Biochemist: The target is the N-terminal part of YpqP, a Bacillus capsular polysaccharide biosynthesis enzyme.

Target sequence: MPKQQAVELKPFFHDKTVLVTGGTGSIGSQIVKRLLLLTPKEVIVFSKDDSKQYVMKQKYADEKRLSFVLGDVRDYRRVNQVMKGVDIVFHAAALKQVPTCEDHPFEAIQTNLIGGQNVAEAALLQEVTHVINISTDKTVFLDMNDKTNKKKGLF

Starting minibinder: EKKLPRFDDEGDDIVLEIWSRDNNTIVTIHFSSEEEIRERLKKMSPSARKLAKLFLEVLEEEE

Modelled complex:
Amino acid sequence: MPKQQAVELKPFFHDKTVLVTGGTGSIGSQIVKRLLLLTPKEVIVFSKDDSKQYVMKQKYADEKRLSFVLGDVRDYRRVNQVMKGVDIVFHAAALKQVPTCEDHPFEAIQTNLIGGQNVAEAALLQEVTHVINISTDKTVFLDMNDKTNKKKGLF
Amino acid sequence: EKKLPRFDDEGDDIVLEIWSRDNNTIVTIHFSSEEEIRERLKKMSPSARKLAKLFLEVLEEEE
Repeated sequence: MPKQQAVELKPFFHDKTVLVTGGTGSIGSQIVKRLLLLTPKEVIVFSKDDSKQYVMKQKYADEKRLSFVLGDVRDYRRVNQVMKGVDIVFHAAALKQVPTCEDHPFEAIQTNLIGGQNVAEAALLQEVTHVINISTDKTVFLDMNDKTNKKKGLF
Repeated sequence: EKKLPRFDDEGDDIVLEIWSRDNNTIVTIHFSSEEEIRERLKKMSPSARKLAKLFLEVLEEEE
């Protein structure tokens, strides 16, 4: 595949509605930044941290294509609602869960597993054409031999 | 020459799972080496390849 000469990314994303779960996080916000250099119809940031969304809203105050929705990927009804009309999903909400797990390990498990299921099911129902799940290679609860493993979670 | 993917915190390999409705398949990219990424890109559908390229550009910008 000719990487540098290759297929123009702009036509692929042109006039598309793109949802980024975890869009205020490190990777998620960079995905948003990169998408806005193209010609999408809309980029939707879906995340649960209202303070981070506020900061990002100020940074992109003049950007008409960028929308923000507060919500948690564990809430299927909310995920399904936000995904109406979405063409492409970047699911980054589960990325790097260890720093956020220290006090609430059960909640981290639910976000990684249930959130991914909700995104997949909503994407199928809403006729999304592509889903990109971004995770690490660690597992949270399917490997009984990894009790000494410091990092867990993934899709 | 490709850079290996990184997190802000360091330490974990990033995994992409790309699903496309046309193929109804999941393509998994384990970002562990440039050679493996290059071989995976050759076997992807054109649409999955475009999505993977966008993500690689995102990872390169974090450096």

Structural biologist: Every structure and binding effect we discuss is computed, not measured.

Biochemist: The first mutant is D12Q/R49L. The binder's loop residue Asp12 touches target Thr136 and forms a salt bridge with Lys138, while its helical Arg49 has no stable contact. Does binding go down?

Structural biologist: No, it is predicted to stay level, so the starting design remains the incumbent, our best so far. Gln12 keeps target Thr136 but loses the salt bridge, suggesting that this charge pair is dispensable. Leu49 stays uninvolved.

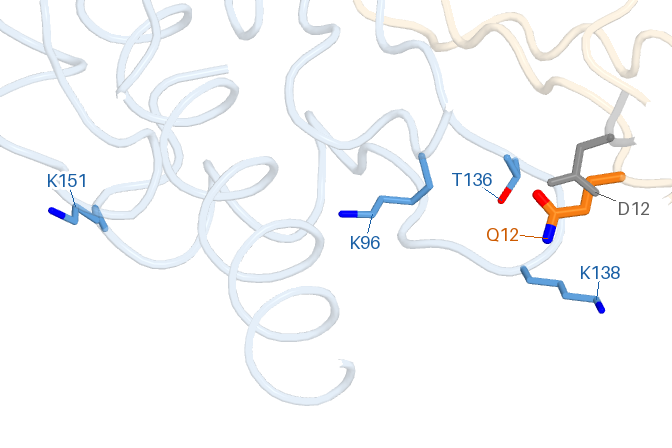
D12Q, with the old side chain gray, the new one orange, and target residues including Thr136 and Lys138 blue. These views use one predicted model apiece and draw its polar contacts as dashes; the text goes by what most predictions agree on, which may be fewer bonds.

Biochemist: In the binder's second helix, Val58 rests against target Gln30, Ile31 and Arg34, while Glu60 has no steady partner. Does V58E/E60S gain affinity?

Structural biologist: No, predicted affinity falls sharply, and no reliable bound arrangement emerges. Burying a charge beside target Ile31 is the likely problem, though the two substitutions aren't separated.

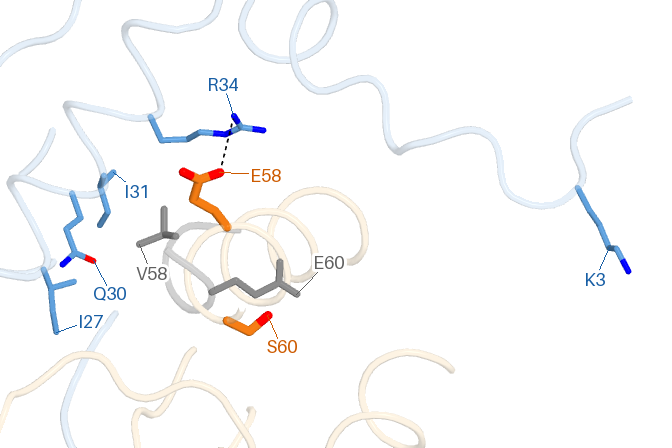
V58E/E60S, with target Lys3, Gln30, Ile31 and Arg34.

Biochemist: Val15, in the binder's first strand, pairs its backbone with target Ser135 and touches Asp137. What is the expected effect of V15T?

Structural biologist: Essentially none is expected, so valine stays. Thr15 keeps the pairing and hydrogen-bonds to the backbone of target Asp137 as the binder shifts. That new bond may merely replace one with water.

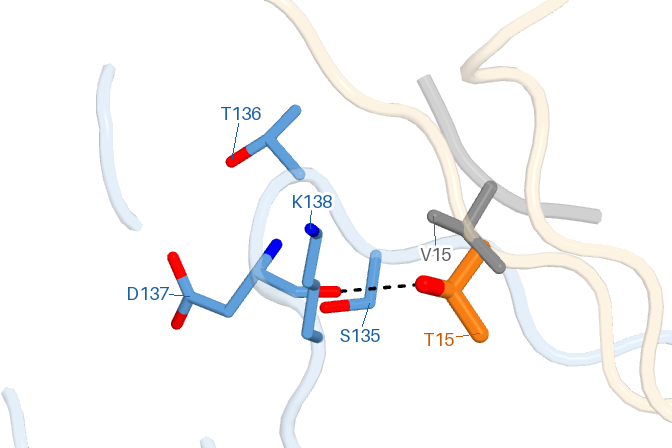
V15T, with target Ser135, Thr136 and Asp137.

Biochemist: Binder Leu16 and Ile18 touch target Ile134 and Ile132, respectively. Just past the strand, binder Arg21 hydrogen-bonds to the target backbone at Ala123, Leu124, Val128 and Thr129. Does L16R/I18P/R21M bind more poorly than the incumbent?

Structural biologist: Yes, far more poorly in the prediction, with no convincing placement. Any of the three could be responsible: arginine brings charge to a hydrophobic patch, proline disrupts strands, and methionine cannot replace arginine's side-chain hydrogen bonds.

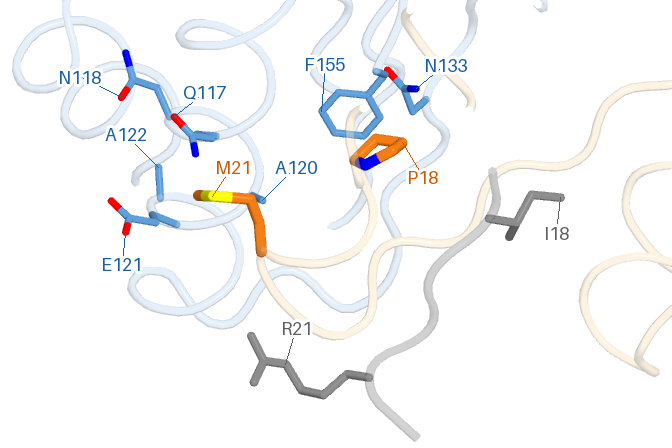
R21M and I18P laid onto the earlier design's pose, with target Ala120, Glu121 and Asn133.

Biochemist: The binder's loop residue Phe7 has no steady contact, its Val15 meets target Ser135 and Asp137, and its helical Lys50 lies against target Leu9 and Phe12. Does binding drop after F7L/V15I/K50R?

Structural biologist: No, modelled binding holds level, and none is kept. In a shifted pose, Leu7 reaches target Ile27, Ile15 adds target Thr136 and Val140, and Arg50 trades target Leu9 for Glu8. The contacts don't explain why this brings no gain.

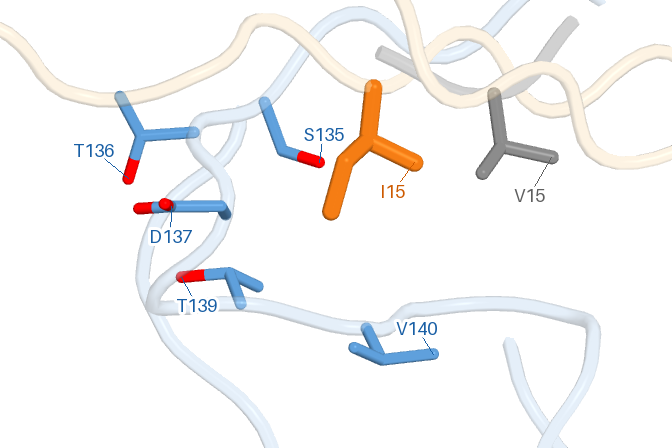
V15I, with target Ser135, Thr136, Asp137 and Val140.

Biochemist: On the binder's strand, Ile18 touches target Ile132, and Ser20 touches target His130. Does I18L/S20K improve affinity?

Structural biologist: No, computed affinity drops greatly, leaving no trustworthy complex. Leucine favors strands less than isoleucine does, and lysine may crowd target His130, but I can't apportion the loss.

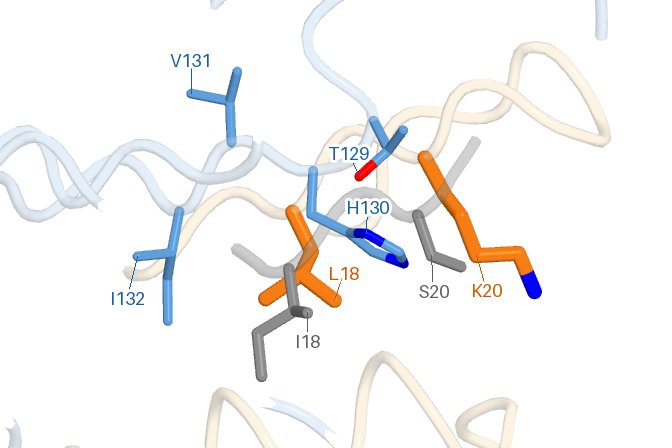
I18L/S20K, with target His130, Val131 and Ile132.

Biochemist: The binder's helical Leu54 sits among target Phe13, Arg34, Leu35 and Phe90. What should L54F do to binding?

Structural biologist: It is expected to enhance binding, and this mutant becomes the incumbent. Phe54 keeps those neighbors and adds target Leu9, Ile31 and Leu38. The larger ring probably fills a hydrophobic pocket that leucine only partly occupies.

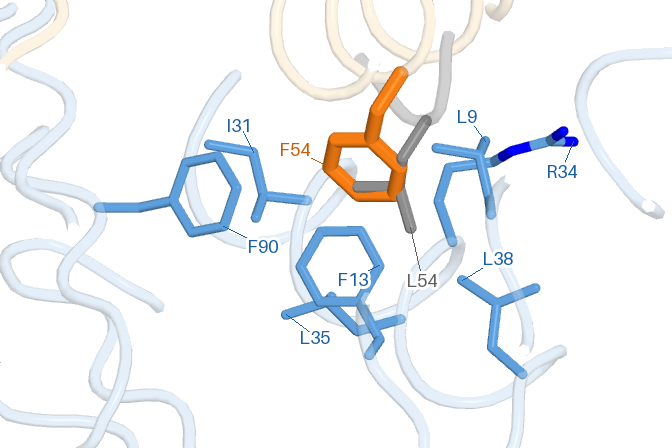
L54F, with target Leu9, Phe13, Ile31, Leu35, Leu38 and Phe90.

Biochemist: One turn along, binder Glu57 touches target Gln5 and forms a salt bridge with Arg34. Is E57D weaker than the incumbent?

Structural biologist: No, predicted binding is comparable, and the incumbent stands. The shorter Asp57 only grazes the target's N-terminal residues and Arg34, so that salt bridge seems to contribute little.

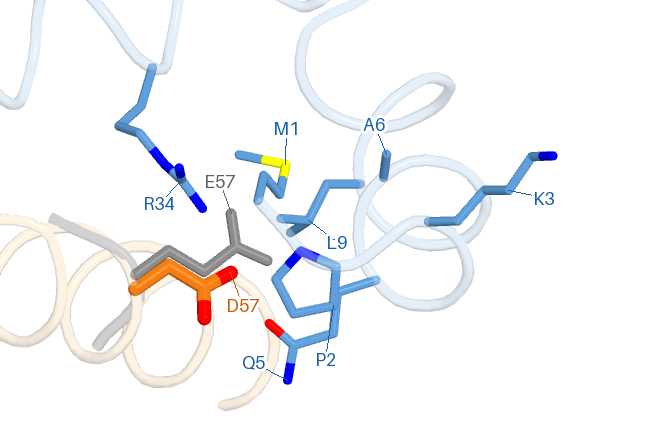
E57D, with target Met1, Gln5 and Arg34.

Biochemist: Glu60, on the same binder helix, just brushes target Lys3. Does binding go down with E60D?

Structural biologist: No, it is computed to stay level, so glutamate remains. Asp60 has no lasting contact, as might be expected of a peripheral position.

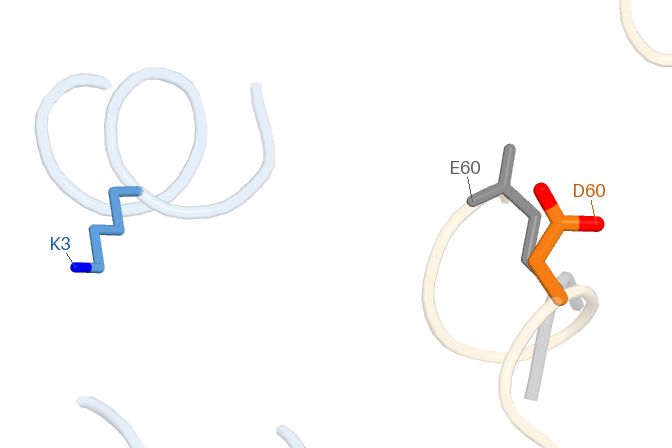
E60D, with target Lys3.

Biochemist: The binder's helical Ser47 touches target Phe12 and hydrogen-bonds to His130. Is S47I a gain-of-affinity substitution?

Structural biologist: No, predicted affinity is about unchanged, and serine stays. Ile47 keeps target Phe12 but loses His130, while binder Asp12 and Val15 gain contacts elsewhere. Those changes may offset each other.

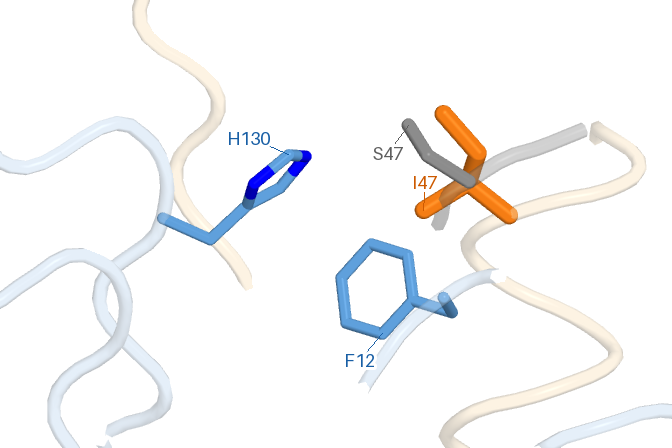
S47I, with target Phe12 and His130.

Biochemist: The binder's terminal Glu1 has no steady partner, and its Glu57 still meets target Gln5 and Arg34. What do you expect from E1D/E57I?

Structural biologist: Binding is expected to strengthen, and both substitutions carry forward. Ile57 lies against target Met1, Gln5 and Arg34, the pose shifts, and binder Asp12 gains a salt bridge to target Lys138. Since Asp1 stays uninvolved, nonpolar packing at 57 is the likelier cause, though it isn't isolated.

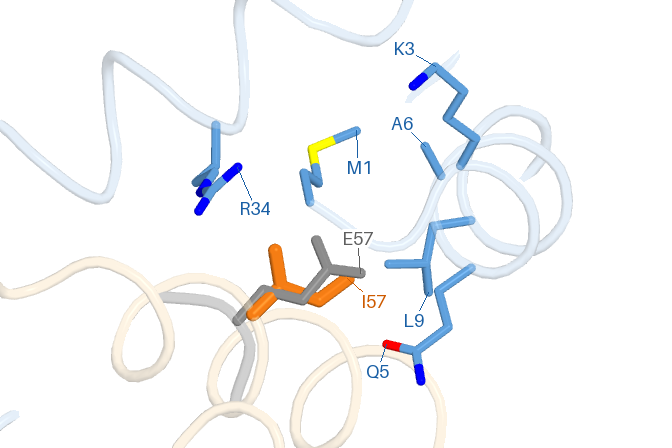
E57I, with target Met1, Gln5 and Arg34.

Biochemist: The binder's strand residue Leu16 now touches target Ile132 and Ile134. Does L16A bind more poorly than the incumbent?

Structural biologist: No, modelled binding is comparable, so the incumbent stays. Ala16 keeps only target Ile132, which binder Phe55 also reaches as the pose adjusts. That repacking may compensate for the smaller side chain.

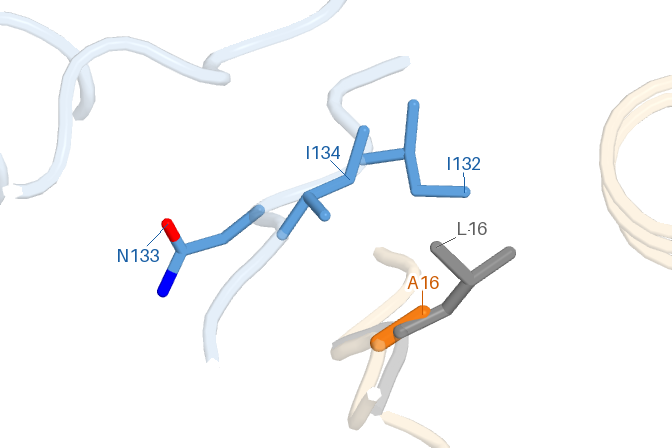
L16A, with target Ile132, Asn133 and Ile134.

Biochemist: Binder Glu17 pairs its backbone with target Asn133, makes a further hydrogen bond to it, and touches Phe141. The binder's loop residues Ile26 and Ser32 lack steady contacts. Does binding fall with E17F/I26D/S32A?

Structural biologist: Yes, it is predicted to fall. Phe17 keeps the backbone pairing and meets target Leu142 and Met144, but loses the extra hydrogen bond. Asp26 grazes target Asn145, and Ala32 stays uninvolved. The binder shifts, and its Asp12 loses target Lys138. Lost polar contacts or the new charge at 26 might matter, but the cause is unresolved.

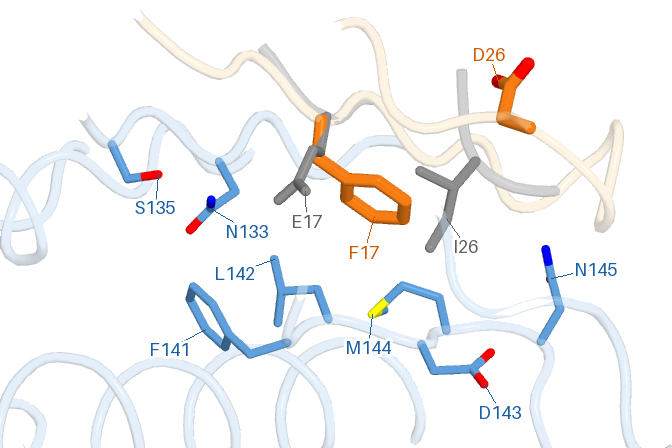
E17F and I26D, with target Asn133, Leu142, Met144 and Asn145.

Biochemist: E17T/E62I replaces that same binder Glu17, beside target Asn133 and Phe141, and the binder's helix-end Glu62, which has no stable contact. Does it gain affinity?

Structural biologist: No, computed affinity is much the same, and neither is kept. Thr17 retains only the backbone pairing, while Ile62 reaches target Ile27 and Gln30. A loss and a gain could be cancelling, or both could be small.

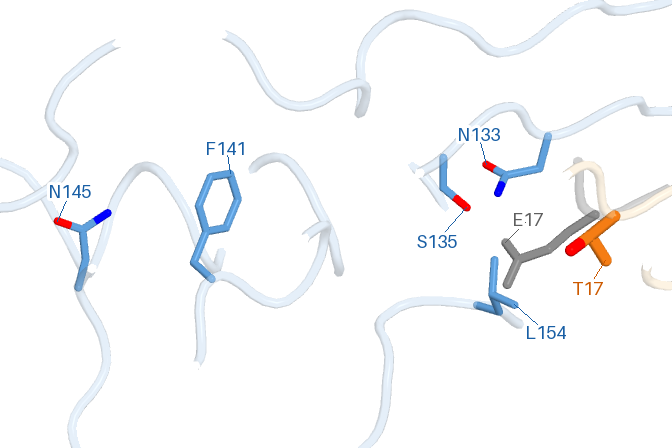
E17T, with target Asn133, Ser135 and Phe141.

Biochemist: Binder Asp12 touches target Thr136 and pairs with Lys138, close to the like-charged Asp137. Binder Ile18 meets target Ile132, and the binder's loop residue Ser33 has no steady partner. What is the expected effect of D12F/I18M/S33D?

Structural biologist: It is expected to diminish binding. Phe12 keeps the packing without the salt bridge, Met18 still meets target Ile132, and Asp33 stays uninvolved. Because the Gln12 mutant tolerates losing that bridge, I suspect flexible methionine or bulky phenylalanine, but the contacts don't settle it.

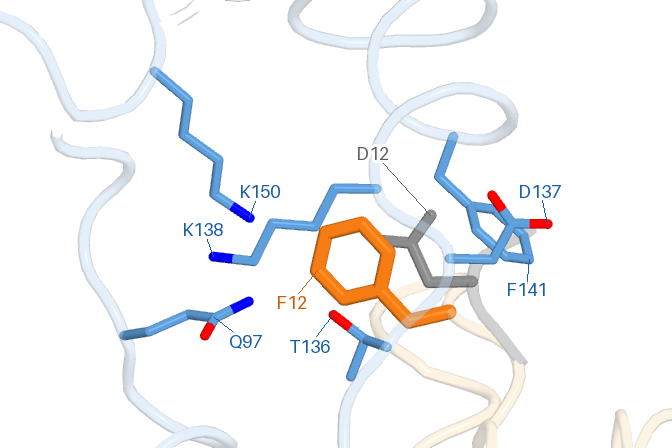
D12F, with target Thr136, Asp137 and Lys138.

Biochemist: The binder's loop residue Asp13 makes a backbone hydrogen bond with target Asp137, putting negative charges close together. Binder Leu16 touches target Ile132 and Ile134, and binder Glu62 has no stable contact. Is D13G/L16A/E62M weaker than the incumbent?

Structural biologist: No, it is predicted to bind more strongly, and all three are kept. In a shifted pose, Gly13 preserves the backbone bond, Ala16 touches target Ile132, and Met62 lies against target Ser26, Ile27 and Gln30. L16A alone is neutral, so relief of repulsion, the new helix-end packing, or both probably account for the gain.

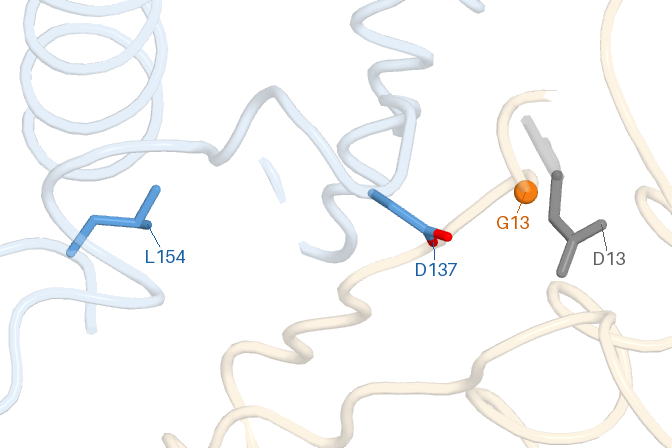
D13G, with target Asp137 and Leu154.

Biochemist: Which design is best overall?

Structural biologist: That one, carrying E1D/D13G/L16A/L54F/E57I/E62M. It is predicted to bind far better than the start, with a confidently modelled interface.

Final sequence: DKKLPRFDDEGDGIVAEIWSRDNNTIVTIHFSSEEEIRERLKKMSPSARKLAKFFLIVLEEME

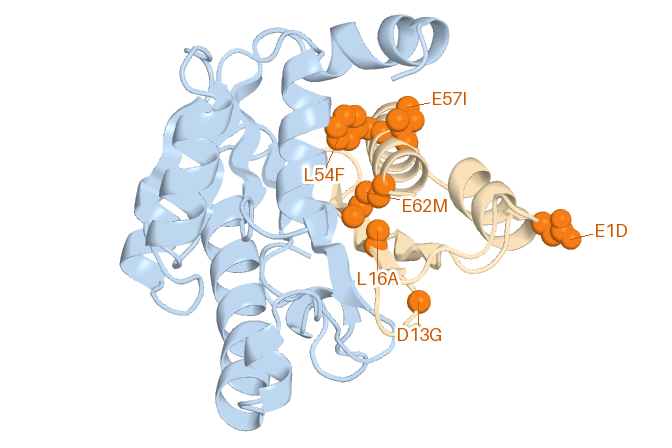
The final complex, with the target pale blue, the binder pale orange, and side chains that differ from the start as orange spheres.

Biochemist: What does this target want from a binder?

Structural biologist: The predictions favor a strand that pairs with the target's own, alongside a helix that covers its hydrophobic surface. Binder Val15, Glu17 and Trp19 pair with the backbones of target Ser135, Asn133 and Val131, and binder Arg21 ties down the neighboring target backbone. On the helix, the predictions favor nonpolar side chains at binder positions 51, 55 and 58, and an aromatic ring at 54, the only substitution to give a gain by itself. Isoleucine at 57, methionine at 62 and glycine at 13 look favorable, though only as parts of combined mutants. Alanine suffices at 16.

They disfavor mutants that put charge at binder position 58 or disturb the stretch from Ile18 to Arg21. Every mutant replacing Ile18 fares worse, although each carries other substitutions. An acid at 13, beside target Asp137, is probably also best avoided, while the salt bridges from binder positions 12 and 57 appear expendable.